Engineer: The target is the Bacteroidota tRNA threonylcarbamoyladenosine biosynthesis protein TsaE, or a domain of it: MQIQEFHCPSLSELSETARQVLAYGKERTVWLFEGEMGAGKTTFIKALCGVLGVSQTVQSPTFALVNEYATQAGETVYHFDFYRIKSEIEALDLGVEEYFDSGAYCFVEWPSLIPNLWPPDALLVSIIPNPDDSRTIRVQS

The starting binder is a nanobody, numbered sequentially along its chain: EVQLVESGGGLVQAGESLRLSCAASGSTGRISTSGWYRQPPGKQREGVAAISRSGRILYAESVKGRFAISKANAKNTVYLQMNSLRPEDTAVYYCKVAINYVQYWGQGTQVTVSS

Predicted starting complex, target first:
Amino acid sequence: MQIQEFHCPSLSELSETARQVLAYGKERTVWLFEGEMGAGKTTFIKALCGVLGVSQTVQSPTFALVNEYATQAGETVYHFDFYRIKSEIEALDLGVEEYFDSGAYCFVEWPSLIPNLWPPDALLVSIIPNPDDSRTIRVQS
Amino acid sequence: EVQLVESGGGLVQAGESLRLSCAASGSTGRISTSGWYRQPPGKQREGVAAISRSGRILYAESVKGRFAISKANAKNTVYLQMNSLRPEDTAVYYCKVAINYVQYWGQGTQVTVSS
């Protein structure tokens, strides 16, 4: 287990922080985002998508469970949000294994709701608010 | 056009078994994932079982050990074997399948278990 932390002082540093985190974690395609409601998970995922060249609007796929984006290079990015999931059966039935095995980036919000479906080589990305409104991004591989 | 045909529902006594089937037609694609859901009277629809392309299976705790999901890929058909049925298993049962990342729902089949 390897742990790396990144400090994001403000929203103005978000793109640079996302670039650093992506460079660190680029060998892994499934990223599991942890953090309390309002910690900035979706905001950080939007920044990562921007670094990857996604020009589409990035927002949480609340009822659909998954959104698909394309990068400028034609690569696919999947963005999951399991906040409203009723059971892991729904995630398995959605075909989450096929998405995780696709080779595309899969950015997953609320992964603790699908604990039996995590790939063994996923990155765990924790977004931790600090008292001064900065963020610590903790990446565990 | 993909169509799902559900069958196998009906009225049975507690302790008996039923086998539901759900056949997909009108597609050249193979079922990748599938599941069974049920809606008991006056309640929200709930997941019962799912089977993935890789064969991973999940069950709702209330049916574990009594129900078995399976699939026949050559027939594009998903099954739910329901053993040791109880009155609380009474519901409309729906299949849900994915073909080429598009999800389809069946029309529903009634299962009624009398005591």

What does the site look like?

Analyst: It is largely helical and acidic. The target's helices supply E88, E90, D93, E97, E98 and D101, alongside I89, L92, L94, Y99 and S102. Y78 lies on a strand, and K86, G95, N116 and L117 lie in loops. Every structure and binding effect here, however plausible, is computed rather than measured. The starting nanobody has no reliable pose on the target.

Engineer: How would you categorise I57V, in the binder's CDR2?

Analyst: Affinity-neutral, by prediction. Valine keeps the branched hydrophobic character with one carbon fewer. Neither version has a dependable pose, and the start remains the running best.

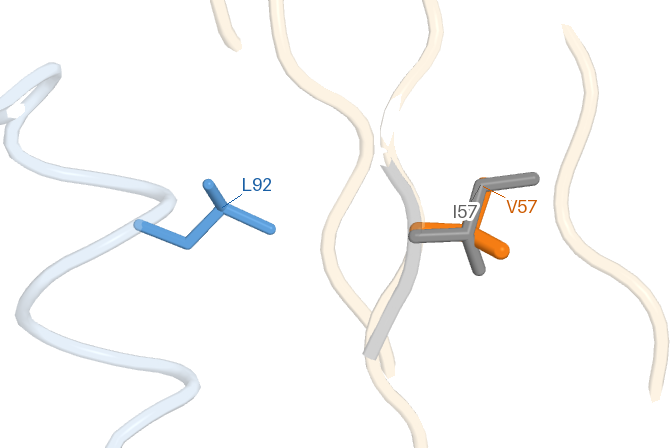
I57V near target L92, with the old side chain in gray, the new one in orange and target residues in blue. Here and below, any dashes link polar atoms that lie close in one sampled model; some don't hold up in repeat predictions, and the text doesn't count them.

Engineer: Should L58H, next door, go into the affinity-maturation round?

Analyst: No; it is predicted to undermine binding, so leucine stays. Histidine replaces a hydrophobic side chain with a polar ring, which might matter, but both poses are too uncertain for contacts to explain the loss.

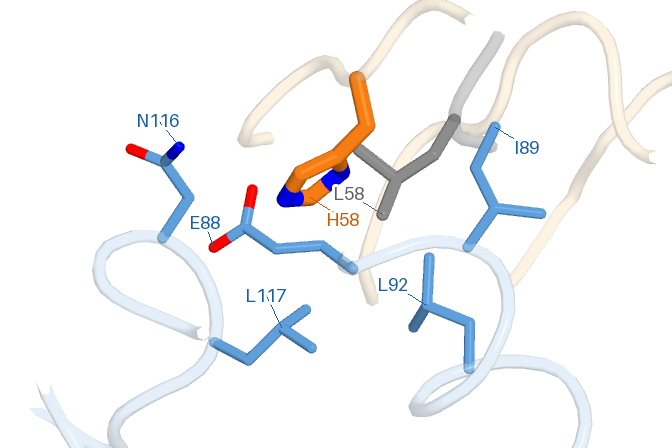
L58H with target E88, I89, L92, N116 and L117.

Engineer: Could Q103W, in CDR3, give the binder a tighter hold?

Analyst: No, the modelled hold stays similar. A large aromatic ring in place of the amide leaves the pose unresolved, and glutamine is kept.

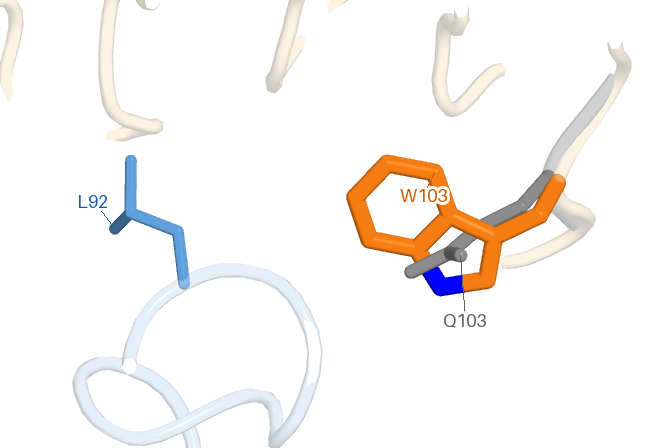
Q103W near target L92, with the old binder superimposed on the new pose.

Engineer: Which category fits I57E?

Analyst: Affinity-neutral in the predictions, and it is set aside. The pose is still uncertain. Since a negative charge makes as little difference as valine does, this side chain may have little role in binding.

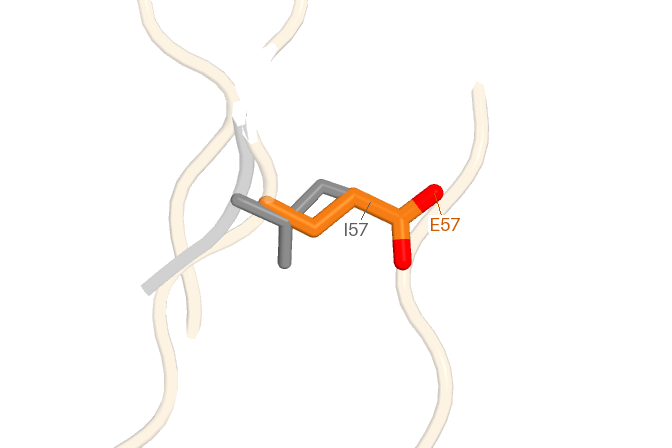
I57E, with the old binder superimposed on the new pose and no target residue close enough to draw.

Engineer: Does R56H, also in CDR2, belong in the maturation round?

Analyst: It is optional; predicted binding seems unaffected. The arginine version has no trustworthy pose, whereas H56 hydrogen-bonds to the target's E97. That contact brings no clear advantage, so the running best is unchanged.

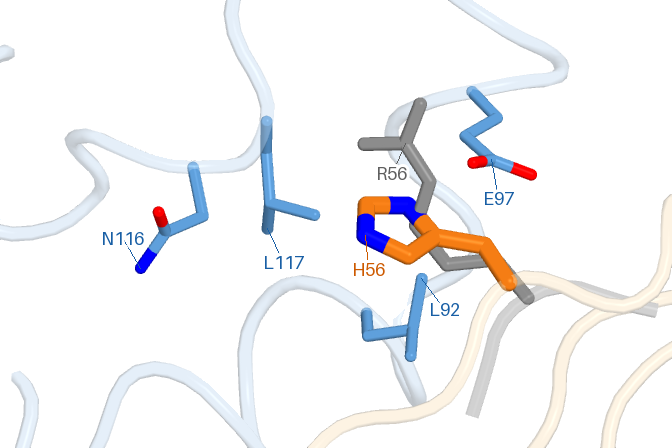
R56H with target L92, E97, N116 and L117.

Engineer: Could R56Y tighten the hold?

Analyst: No, a similar hold is expected. Where arginine has no settled contacts, the tyrosine ring rests against the target's L92, N116 and L117. Leucines are natural partners for a ring, but the design fares no better and R56 stays.

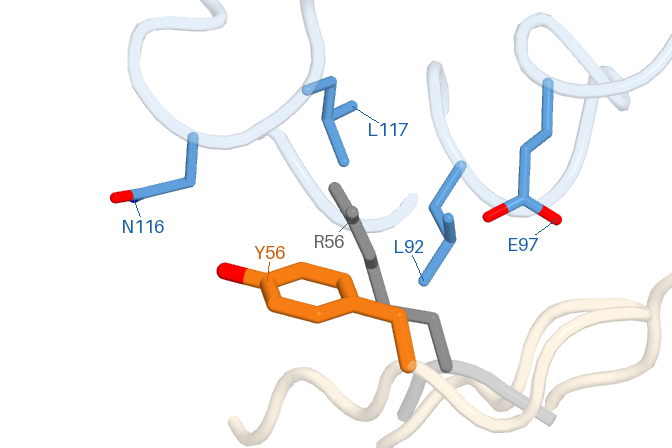
R56Y with target L92, E97, N116 and L117.

Engineer: How do you classify Q103N?

Analyst: As affinity-neutral, on the computed result. Shortening the amide side chain settles the pose no more than enlarging it to tryptophan does. We stay with the starting sequence.

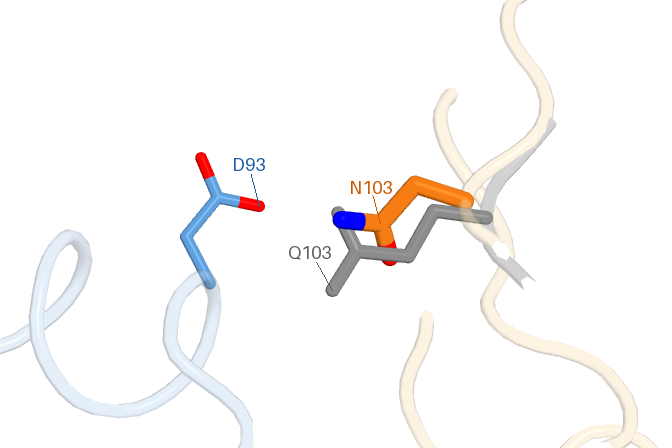
Q103N near target D93, with the old binder superimposed on the new pose.

Engineer: Should Y101F, in CDR3, go into the round?

Analyst: Yes; it is predicted to boost binding, and it becomes the running best. An uncertain pose gives way to one with F101 against the target's E98 and Y99. Only a hydroxyl is removed, so perhaps that group is awkward to accommodate here, while the bare ring can lie against tyrosine and the carbon stretch of glutamate.

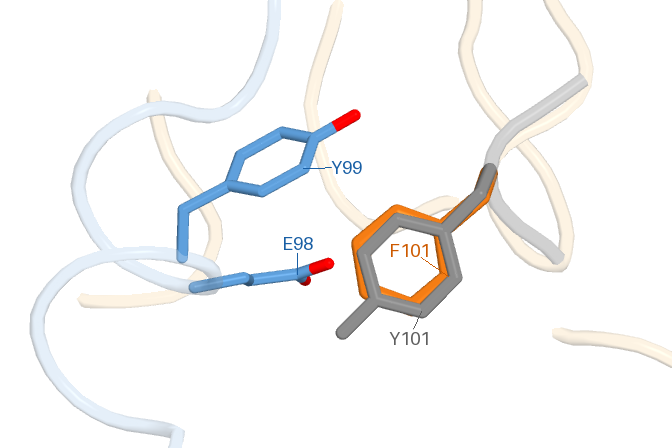
Y101F with target E98 and Y99.

Engineer: With F101 in place, could R56Y give a tighter hold?

Analyst: No, the predicted hold is again similar. R56 now hydrogen-bonds to the backbone of the target's N116 and touches L117. Tyrosine gives up that bond, keeps L117 and adds L92. Polar and hydrophobic contacts appear to trade about evenly, and arginine is retained.

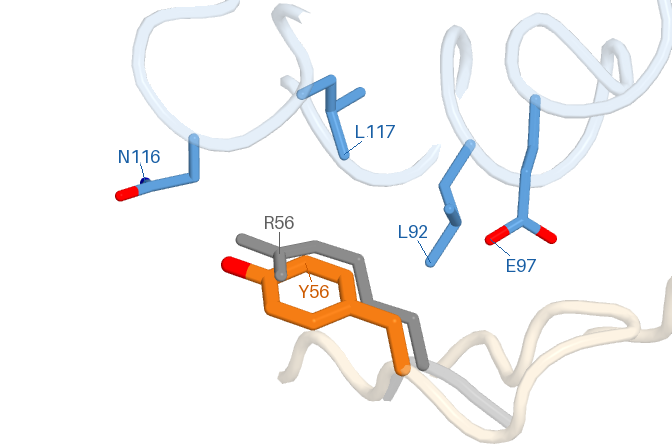
R56Y in the F101 binder, with target L92, E97, N116 and L117.

Engineer: How would you categorise T33A, in CDR1?

Analyst: Affinity-enhancing, by a large predicted margin. T33 touches the target's D93 and hydrogen-bonds to its backbone; alanine keeps only the packing. Yet CDR2 gains contacts: the binder's A50 meets target I89, its S52 meets E97, and its S54 backbone hydrogen-bonds to E97. The smaller side chain probably lets the surfaces seat more closely, which would outweigh the lost bond. The running best is now Y101F+T33A.

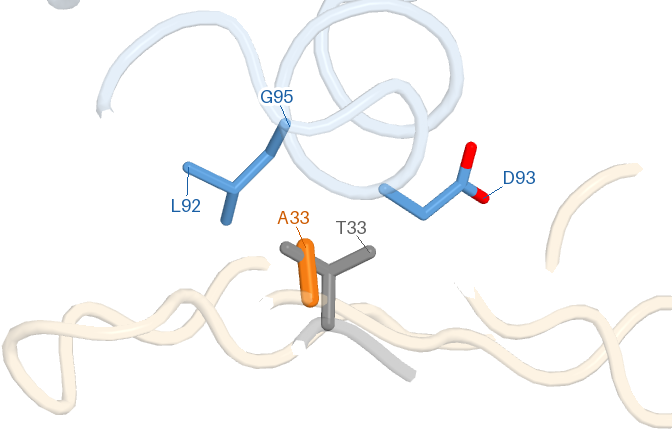
T33A with target L92, D93 and G95.

Engineer: Should A50G, in CDR2, go forward?

Analyst: It is optional; computed binding seems unaffected. The alanine methyl sits against the target's I89, L92 and D93, while glycine only grazes I89 and L92. That packing appears dispensable, but removing it gains nothing, so A50 stays.

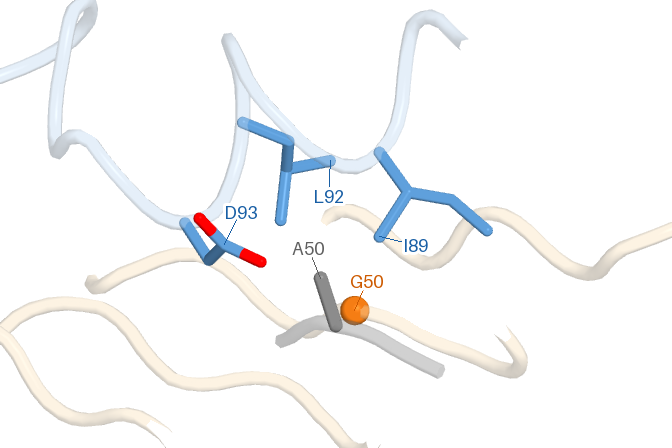
A50G with target I89, L92 and D93.

Engineer: Could A50T tighten the hold?

Analyst: No, the model gives a looser hold, and the substitution is dropped. Threonine still touches the target's I89 and L92 but loses D93. Target E97 also loses its packing with binder S52 and its hydrogen bond with the binder's S54 backbone. With glycine and alanine both tolerated, the likely problem is a branched side chain propping the surfaces apart.

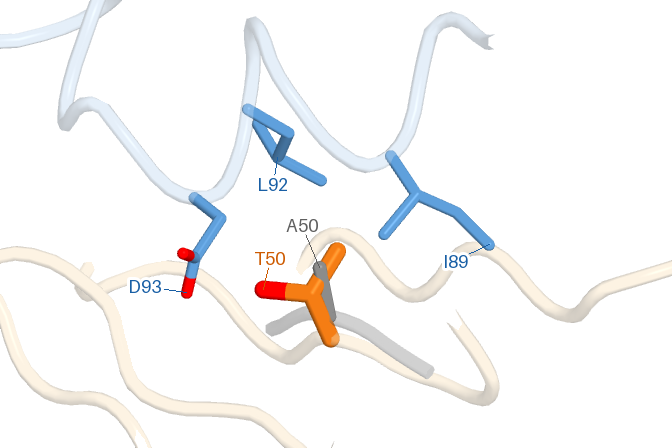
A50T with target I89, L92 and D93.

Engineer: Which category fits S52G, also in CDR2?

Analyst: Affinity-enhancing, according to the prediction. Serine contacts the target's L92 and E97 and hydrogen-bonds to E97, whereas glycine hardly reaches either. However, the binder's neighbouring R53 gains a backbone hydrogen bond to E97 and packs against target E98. Extra room or backbone freedom may let the loop fit around the glutamate. The running best becomes Y101F+T33A+S52G.

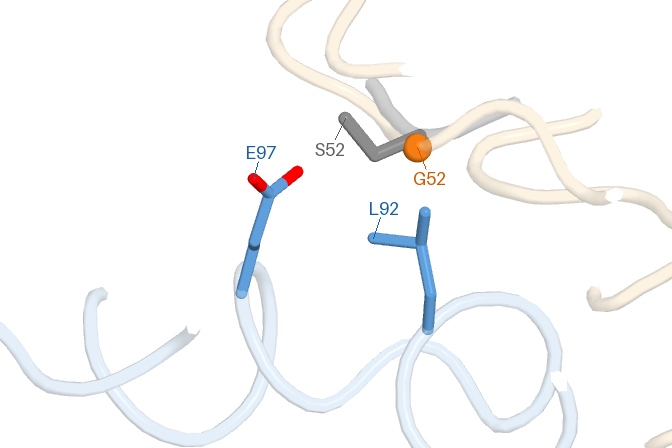
S52G with target L92 and E97.

Engineer: Should F101K go into the round?

Analyst: It is optional; predicted binding is about unchanged. Lysine keeps the ring's contacts with the target's E98 and Y99, adds Y78 and forms a salt bridge with E98. Its carbon chain may stand in for the ring, while the cost of stripping water from the charges could offset the salt bridge. F101 is kept.

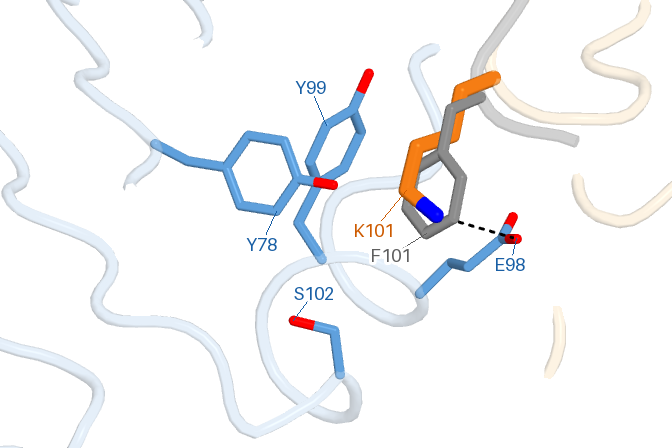
F101K with target Y78, E98, Y99 and S102.

Engineer: Could S32A, in CDR1, give a tighter hold?

Analyst: No, the expected hold stays similar. Serine hydrogen-bonds to the target's E98, and alanine only brushes it. That bond seems to add little, perhaps because water can replace it. S32 stays.

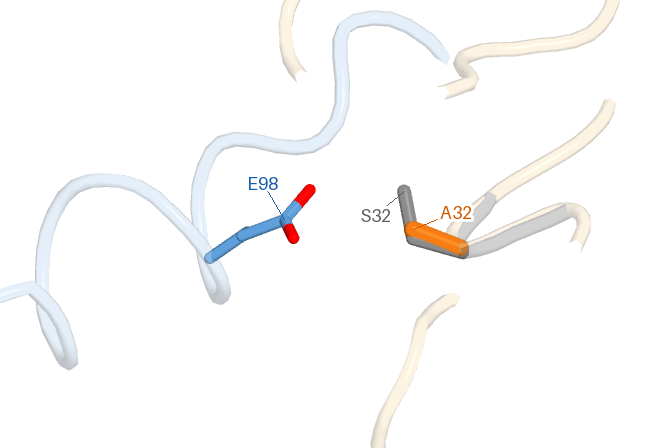
S32A with target E98.

Engineer: Which design is best overall?

Analyst: Y101F+T33A+S52G, which has a confidently modelled interface and is predicted to bind far better than the start: EVQLVESGGGLVQAGESLRLSCAASGSTGRISASGWYRQPPGKQREGVAAIGRSGRILYAESVKGRFAISKANAKNTVYLQMNSLRPEDTAVYYCKVAINFVQYWGQGTQVTVSS

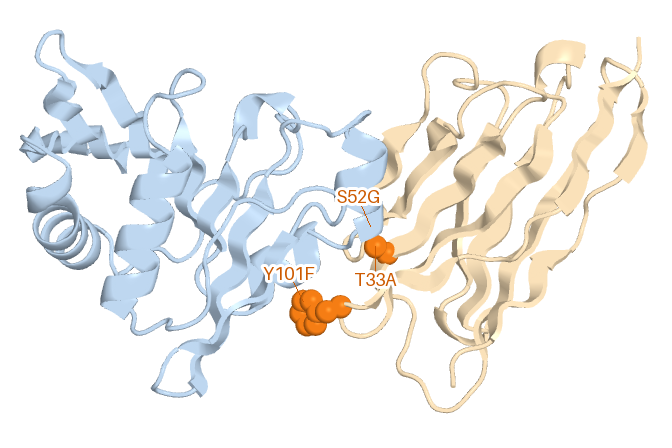
The whole final complex, with the target in pale blue, the binder in pale orange and the side chains that differ from the start as orange spheres.

Engineer: So what does this target want from a binder?

Analyst: The predictions favor a close fit made with small side chains: alanine at binder position 33, alanine or glycine at 50, and glycine at 52. These seem to let the backbone of the binder's R53 and S54 hydrogen-bond to target E97, which also pairs with the S54 hydroxyl and forms a salt bridge with binder R56.

Target D93 is held by a hydrogen bond from the binder's framework Y37 and a salt bridge from its CDR3 K96, though no step tests either. Binder Q103 hydrogen-bonds to the backbone of target L94.

For packing, the predictions favor leucine at binder 58, against target E88, I89 and L92, and phenylalanine at binder 101, against target E98 and Y99, with lysine doing about as well there. Binder positions 32, 56, 57 and 103 tolerate the substitutions tried, although those at 57 and 103 are judged only in uncertain poses.

They disfavor threonine at binder 33 or 50, serine at 52, histidine at 58 and tyrosine at 101. Even on this acidic surface, a side-chain hydrogen bond appears worth giving up when a smaller residue lets CDR2 settle against the target.